An arginine on a helix, close to a proline-rich loop, marks the site addressed here on the DNA mismatch repair protein MutT from Streptomyces oceani. The binder is a nanobody, numbered sequentially along its chain. All structures and binding outcomes below are computed, and none is measured.

Target sequence: MVAAVIAHDTARRRVALVQRAHGARFAPGLWDLPGGKRESYESVAATAIRELREETGLLVDSGNLELAHVIHGARGVDAPTSYLTVVFATYDWSGELSNREPEKHAQARWMPTDALPPEFVPSTGGALRQHLRGQRPSFALRGWDAEA

Starting nanobody: QVQLVESGGGSVQAGGSLRLSCAASGNTEDLLVMGWFRQGPGKEREGVASIKLKDGTTYYTDSVKGRFTISQDNAKNTIYLQMNSLKPEDTAMYFCAGLESLVPNLLNQIYYNYWGRGTQVTVSS

Predicted structure:
Amino acid sequence: MVAAVIAHDTARRRVALVQRAHGARFAPGLWDLPGGKRESYESVAATAIRELREETGLLVDSGNLELAHVIHGARGVDAPTSYLTVVFATYDWSGELSNREPEKHAQARWMPTDALPPEFVPSTGGALRQHLRGQRPSFALRGWDAEA
Amino acid sequence: QVQLVESGGGSVQAGGSLRLSCAASGNTEDLLVMGWFRQGPGKEREGVASIKLKDGTTYYTDSVKGRFTISQDNAKNTIYLQMNSLKPEDTAMYFCAGLESLVPNLLNQIYYNYWGRGTQVTVSS
């Protein structure tokens, strides 16, 4: 299970993004939401908070996380096994954005919501675009038959 | 929110030709790339051809270069795959796919957002 976070600064019309390292095995050099794998001892919301802090230095209380999107990736799409990605949004944080994991990420930046880079991890990019359109929380399948 | 519908599959003898079509509908405004993938019996799905919708740049897997041509009709939100000089090893379920990002390998299935249900192509010797 993976958690990701849309840290959305509505006043300045920007979101916090990370760029995957150019040597990454998956999606090298592509932009992505901050996030990562759940540890066995934590909730998915705790994963979101921890990964956001570890990668960017941004601090969010659990009461300030909202569900934005859920992605169910099929076997062989993003990993050998299928898994869920839970995408949260937050509008209230503290700390200053920085690249706190430079071996994992080439950059960490605030990016304008009207000028997002097209070189983006497709799953989280889809979730981000739906969030920015003001759509209510939704569920997406990746790599499954499209019946709905 | 994108639906992809393939058509044009069928059976043909080796050396023959087929033309596949894929119509995109729904919220297609964010599509940047469309492509064709195939899965033969007992094999993993592989990329065949892809096209960047804005500028028409095309990519092909080596085994189909010179035989297959991907093209588009933007007015109809449709792509095509013209398959000439077909071989028995081209037998597969052919899938249309759509992508809303620019990624390093446009023939890698792991990046694609949307998938059709496929159309069967069978090439007999």
């Amino acid at each position: 299970m993976v958690a990701a976070v849309i840290a959305h600064d509505t006043a300045r019309r920007r979101v916090a993004l990370v760029q995957r390292a150019h040597g990454a095995r998956f999606a090298p050099g592509l932009w992505d939401l901050p996030g990562g794998k759940r540890e066995s001892y934590e909730s998915v919301a705790a994963t979101a908070i921890r990964e956001l802090r570890e990668e960017t230095g941004l601090l969010v209380d659990s009461g300030n996380l909202e569900l934005a999107h859920v992605i169910h990736g099929a076997r062989g799409v993003d990993a050998p096994t299928s898994y869920l990605t839970v995408v949260f949004a937050t509008y209230d944080w503290s700390g200053e954005l920085s690249n706190r994991e430079p071996e994992k990420h080439a950059q960490a930046r605030w990016m304008p919501t009207d000028a997002l880079p097209p070189e983006f991890v497709p799953s989280t990019g889809g979730a981000l675009r739906q969030h920015l359109r003001g759509q209510r929380p939704s569920f997406a399948l990746r790599g499954w038959d499209a019946e709905a | 929110q994108v639906q992809l519908v393939e058509s044009g599959g069928g059976s043909v003898q080796a050396g023959g030709s087929l033309r596949l079509s894929c119509a995109a509908s729904g919220n297609t405004e964010d599509l940047l790339v469309m492509g064709w993938f195939r899965q033969g019996p007992g094999k993993e799905r592989e990329g065949v051809a892809s096209i960047k919708l804005k500028d028409g740049t095309t990519y092909y897997t080596d085994s189909v270069k010179g035989r297959f041509t991907i093209s588009q009709d933007n007015a109809k939100n449709t792509i095509y795959l013209q398959m000439n000089s077909l071989k028995p090893e081209d037998t597969a379920m052919y899938f249309c796919a759509g992508l809303e990002s620019l990624v390093p390998n446009l023939l890698n299935q792991i990046y694609y957002n949307y998938w059709g249900r496929g159309t069967q192509v069978t090439v007999s010797s």

That arginine is the target's Arg129, met at the start by the binder's Asp30 in CDR1 and Glu100 in CDR3. Other CDR3 residues lie against the target's Phe26, Leu30, Pro118 and Pro122. Each trial makes one mutation in the incumbent, the best binder so far, and is compared with it.

What comes of changing aspartate 55 to threonine in CDR2?

Prediction: The mutation is predicted to be neutral and is not kept. Neither side chain makes lasting contact with the target, so the charge here seems to matter little.

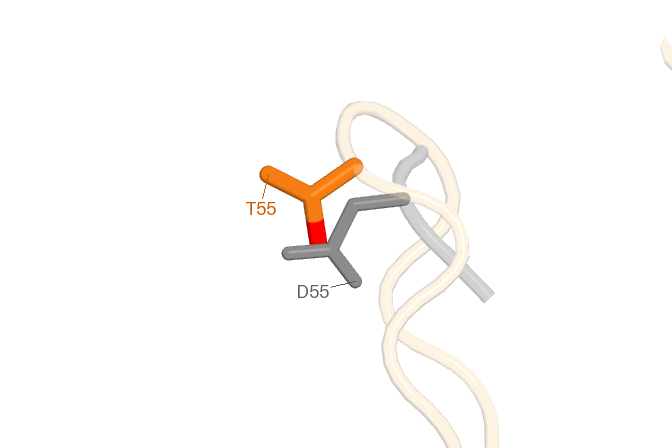
Aspartate 55 to threonine, with no target residue near enough to draw; close-ups show the old side chain in gray, the new in orange and target residues in blue. Dashes in these pictures mark polar contacts in a single prediction; the text counts only contacts that most of the models share.

How does glutamate 29 to aspartate in CDR1 fare?

Prediction: Predicted affinity is essentially unchanged, and the incumbent stays. Neither acid engages the target steadily. A salt bridge appears between the binder's framework Arg45 and the target's Asp145, without evident benefit.

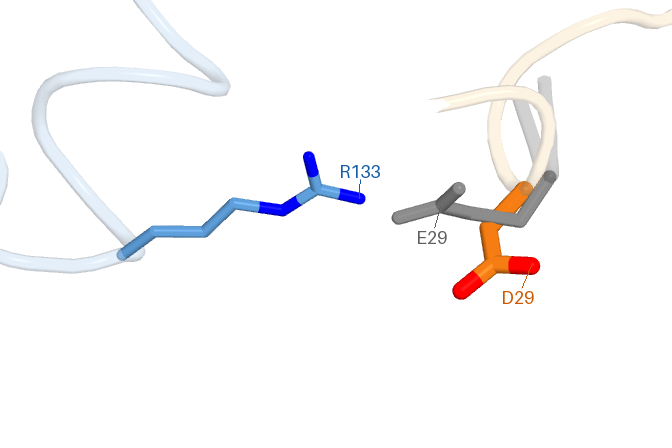
Glutamate 29 to aspartate, with the target's Arg133.

What happens with proline 104 to leucine in CDR3?

Prediction: Predicted affinity is far lower, and proline stays. It rests against the target's Leu30, whereas the leucine variant cannot be placed reliably. Proline restricts the backbone, so it may shape the loop as well as supply a nonpolar contact.

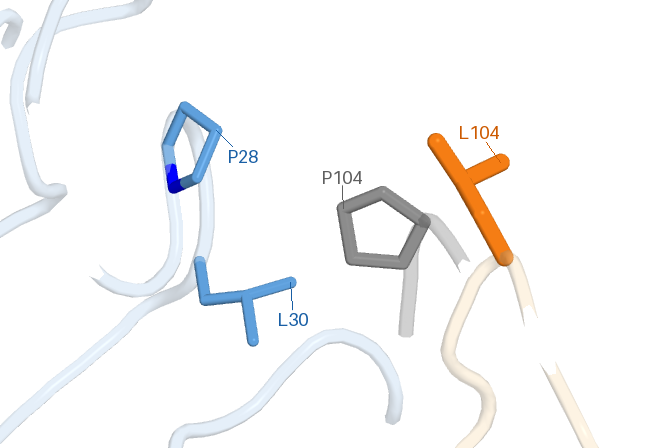
Proline 104 to leucine, with the target's Pro28 and Leu30.

What about serine 101 to isoleucine, also in CDR3?

Prediction: This is predicted to be strongly deleterious and is dropped. Serine donates a hydrogen bond to the backbone of the target's Phe120. Isoleucine's side chain cannot, and no dependable binding mode emerges.

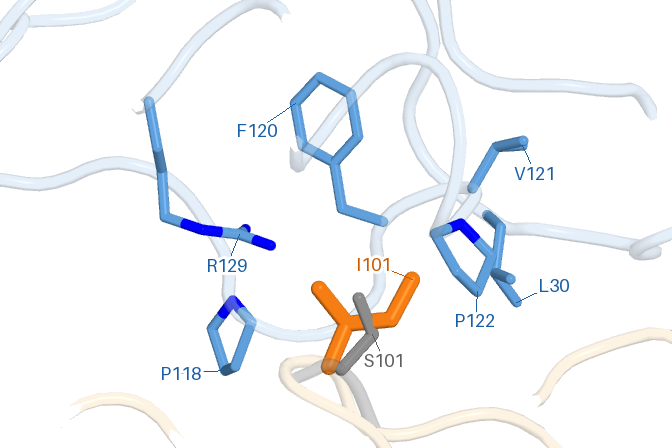
Serine 101 to isoleucine, overlaid on the incumbent's pose, with target residues including Pro118, Phe120 and Pro122.

And serine 101 to leucine?

Prediction: Predicted affinity falls sharply, so serine remains. Leucine branches farther from the backbone than isoleucine, yet its complex is also uncertain. It apparently offers nothing to replace the hydrogen bond to the target's Phe120.

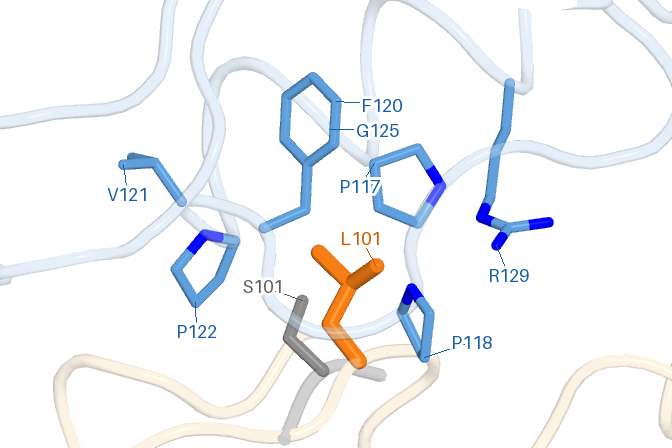
Serine 101 to leucine, with target residues including Phe120, Pro122 and Arg129.

What does serine 101 to tyrosine do?

Prediction: The trial gives much lower predicted affinity and is discarded. Tyrosine has a hydroxyl, but at the far end of a ring, where it is unlikely to reproduce serine's bond. The model finds no convincing arrangement.

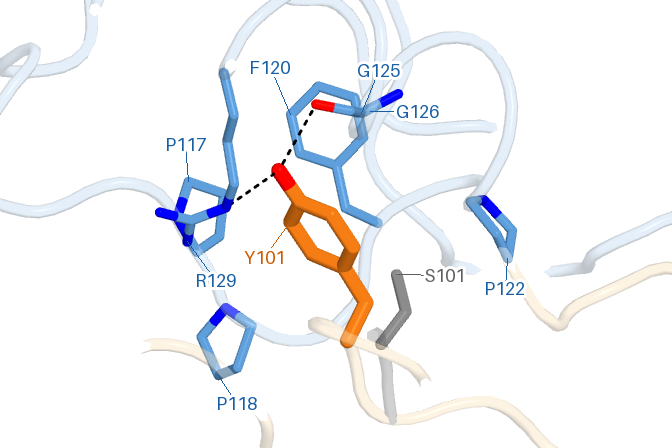
Serine 101 to tyrosine, with target residues including Phe120, Gly125 and Arg129.

What follows from glutamate 100 to threonine in CDR3?

Prediction: The effect is predicted to be neutral, and glutamate is retained. Threonine still lies against the target's Arg129 and replaces the salt bridge with a hydrogen bond. A polar partner seems sufficient here, even without a charge.

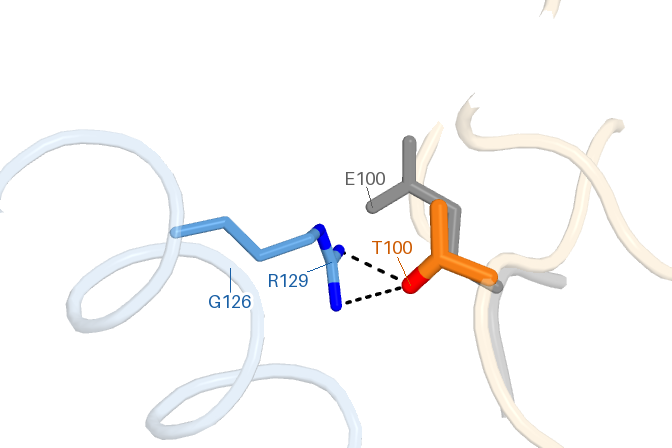
Glutamate 100 to threonine, with the target's Gly126 and Arg129.

How about glutamate 100 to tryptophan?

Prediction: Predicted affinity is lower, and the incumbent stands. Tryptophan cannot form the salt bridge to the target's Arg129, and the binder's placement becomes doubtful. The large ring is probably a poor substitute for an oxygen that accepts hydrogen bonds.

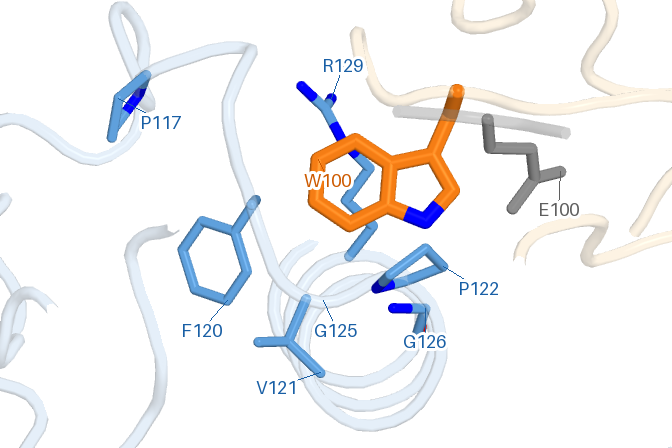
Glutamate 100 to tryptophan, with target residues including Pro122, Gly126 and Arg129.

What is the effect of proline 104 to valine?

Prediction: It is predicted to be highly deleterious and is set aside. Proline's contact with the target's Leu30 gives way to an unresolved complex. Valine is nonpolar and close to proline in size, which suggests that the ring itself matters.

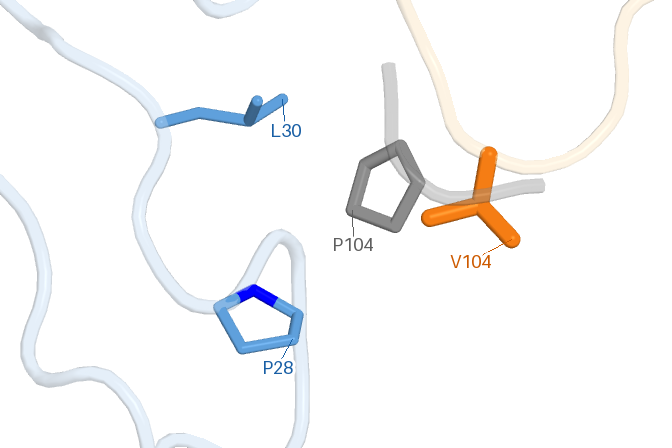
Proline 104 to valine, with the target's Pro28 and Leu30.

Where does serine 101 to tryptophan lead?

Prediction: Predicted affinity is higher, and this variant becomes the incumbent. In place of serine's hydrogen bond, the indole spreads across the target's Pro118, Phe120, Pro122, Gly125 and Arg129. Glycine leaves room for a broad ring, and this fit plausibly repays the lost bond as isoleucine, leucine and tyrosine could not.

Elsewhere, the binder's Asp30 gains a salt bridge to the target's Arg129, while its Glu100 no longer nestles against that arginine. The backbone of the binder's Tyr111 also gains a hydrogen bond to the target's Arg142.

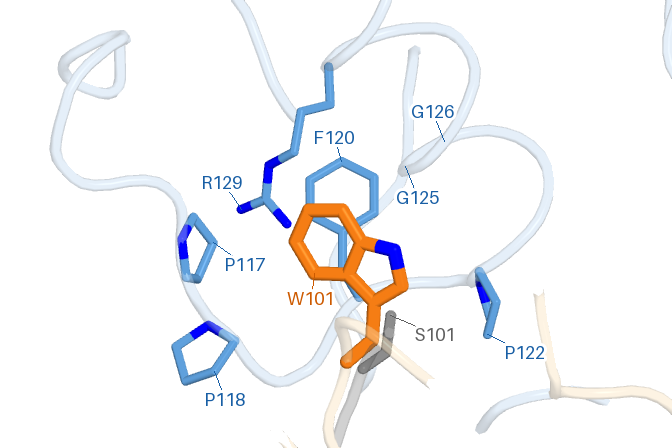
Serine 101 to tryptophan, with target residues including Pro118, Phe120, Pro122, Gly125 and Arg129.

What results from leucine 32 to valine in CDR1?

Prediction: The mutation is predicted to be deleterious, so leucine stays. It only grazes the target's Pro118, and the shorter valine loses that touch. The binder's Glu100 and Tyr111 also lose their bonds to the target's Arg133 and Arg142, respectively, hinting that Leu32 helps position CDR3.

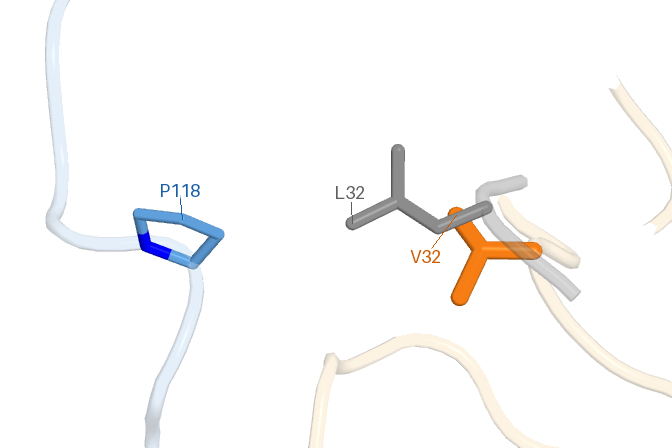
Leucine 32 to valine, with the target's Pro118.

What if the mutation is tryptophan 101 to valine?

Prediction: Predicted affinity drops steeply, and tryptophan is kept. No trustworthy complex is found. Valine presumably can neither cover the target's surface from Pro118 to Arg129 nor restore serine's hydrogen bond.

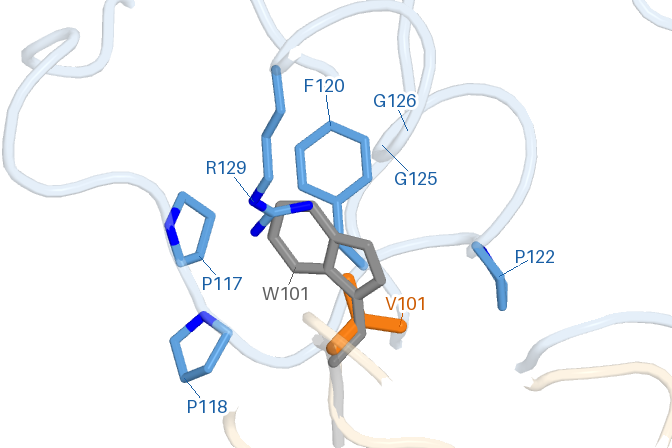
Tryptophan 101 to valine, with target residues including Pro118, Pro122 and Arg129.

How does asparagine 113 to glutamate in CDR3 turn out?

Prediction: It is predicted to be beneficial and joins Trp101 in the incumbent. Asparagine only brushes the target's Pro122, Gly126 and Arg142. Glutamate is longer and negatively charged, and forms a salt bridge with Arg142, the likely source of the gain.

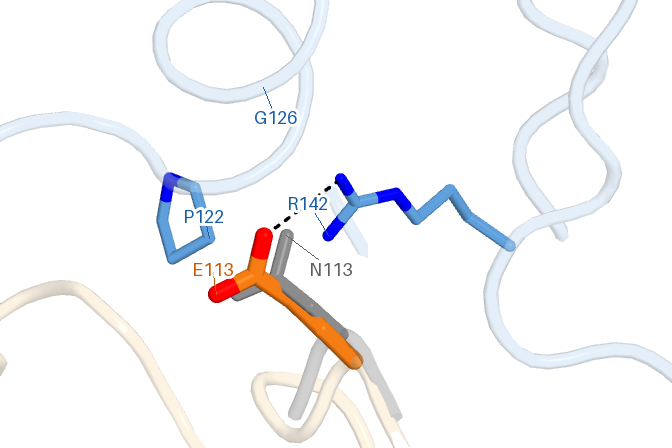
Asparagine 113 to glutamate, with the target's Pro122, Gly126 and Arg142.

What does leucine 102 to aspartate in CDR3 bring?

Prediction: Far lower predicted affinity rules it out. Leucine lies along the target's Pro118 and Glu119, and its backbone hydrogen-bonds to that of Pro118. The aspartate variant has no reliable placement, perhaps because it removes nonpolar surface and puts an acid beside Glu119.

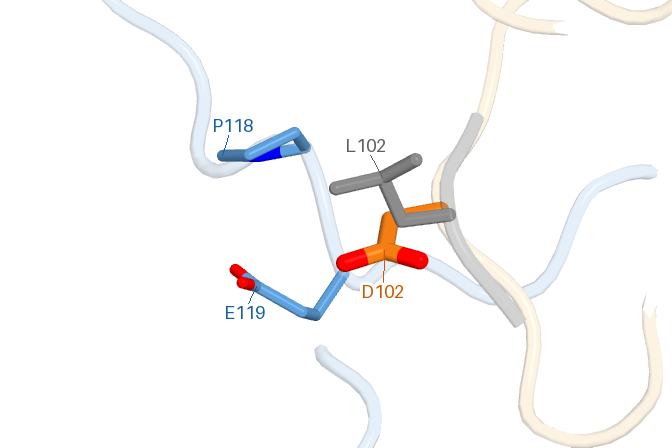
Leucine 102 to aspartate, overlaid on the incumbent's pose, with the target's Pro118 and Glu119.

And leucine 32 to tyrosine?

Prediction: Predicted affinity is lower, and the incumbent is unchanged. Tyrosine meets the target's Pro118 more fully, but the binder's Asp30 loses its salt bridge to the target's Arg129. With both a smaller and a larger residue disturbing other contacts, leucine's size may be what suits the neighboring loops.

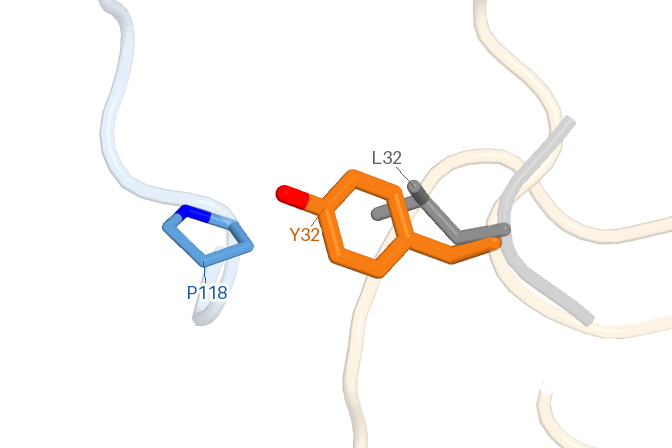
Leucine 32 to tyrosine, with the target's Pro118.

What happens with asparagine 108 to aspartate in CDR3?

Prediction: This is predicted to be beneficial and is carried forward with Trp101 and Glu113. Neither residue has a persistent target contact, though the binder's Ile110 now settles against the target's Phe26. The loop may have shifted, but the contacts leave the cause unclear.

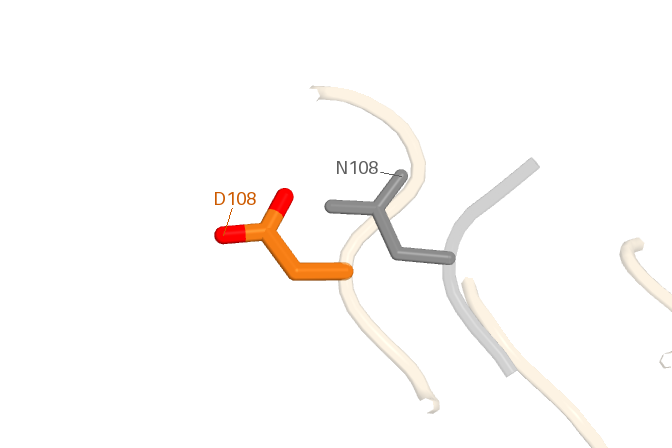
Asparagine 108 to aspartate, with no target residue near enough to draw.

How does glutamate 100 to phenylalanine compare?

Prediction: The mutation is predicted to be severely deleterious and is not adopted. The ring lies against the target's Arg129, but glutamate's salt bridge is gone, and the binder's Asp30 loses its hold on that arginine too. Alongside the threonine and tryptophan trials, this suggests that the position favors polar oxygen over aromatic bulk.

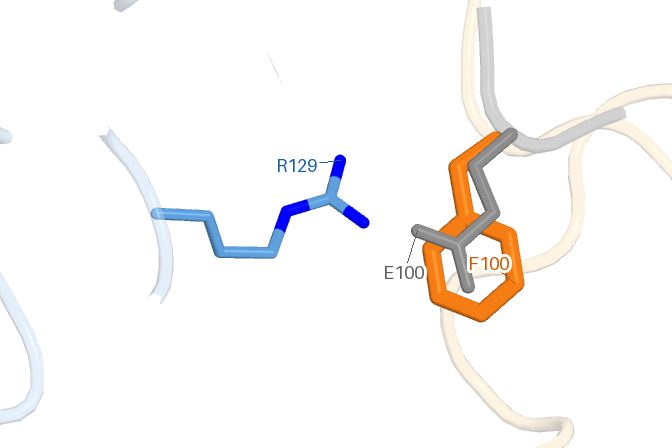
Glutamate 100 to phenylalanine, with the target's Arg129.

What comes of glutamine 109 to leucine in CDR3?

Prediction: Predicted affinity stays about level, so glutamine remains. Neither side chain holds onto the target. A new contact between the binder's Trp115 and the target's Asp145 brings no apparent advantage.

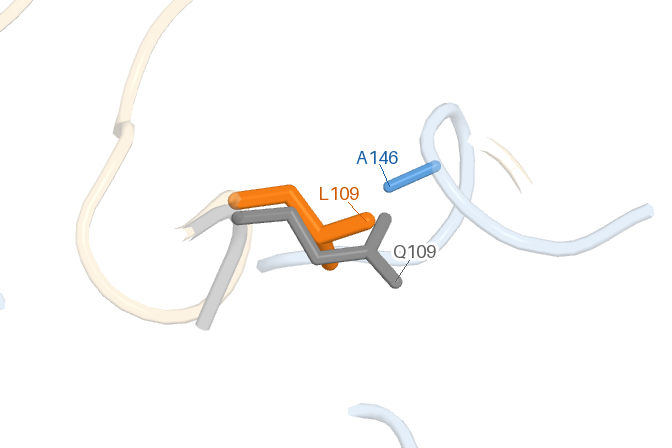
Glutamine 109 to leucine, with the target's Ala146.

The best design overall combines serine 101 to tryptophan, asparagine 113 to glutamate and asparagine 108 to aspartate. Its predicted affinity is far higher than the starting nanobody's, and its interface is modelled with confidence.

Final nanobody: QVQLVESGGGSVQAGGSLRLSCAASGNTEDLLVMGWFRQGPGKEREGVASIKLKDGTTYYTDSVKGRFTISQDNAKNTIYLQMNSLKPEDTAMYFCAGLEWLVPNLLDQIYYEYWGRGTQVTVSS

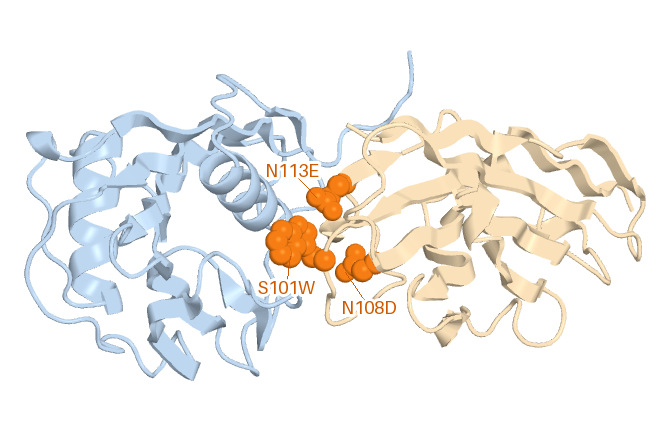
The whole final complex, with the target in pale blue, the binder in pale orange and the side chains that differ from the start as orange spheres.

What does this target want from a binder?

The predictions favor a closely fitted, largely nonpolar CDR3. The binder's Trp101 covers the target's surface between Pro118 and Arg129, its Leu102 follows Pro118 and Glu119, and its Pro104 meets Pro28 and Leu30. The binder's Leu99, Val103, Ile110 and Tyr111, none of them varied, extend this cover over the target's Phe26 and Pro122.

Around that core, the predictions favor acids facing arginines: the binder's Asp30 with the target's Arg129 and Arg133, Glu100 with Arg129, and Glu113 with Arg142. Threonine also serves at binder position 100, while leucine at 32 and aspartate at 108 seem to help indirectly.

In the binder, the predictions argue against aromatic rings at 100, aliphatic residues or tyrosine at 101, aspartate at 102, leucine or valine at 104, and valine or tyrosine at 32. The mutations tried at 29, 55 and 109 make little predicted difference.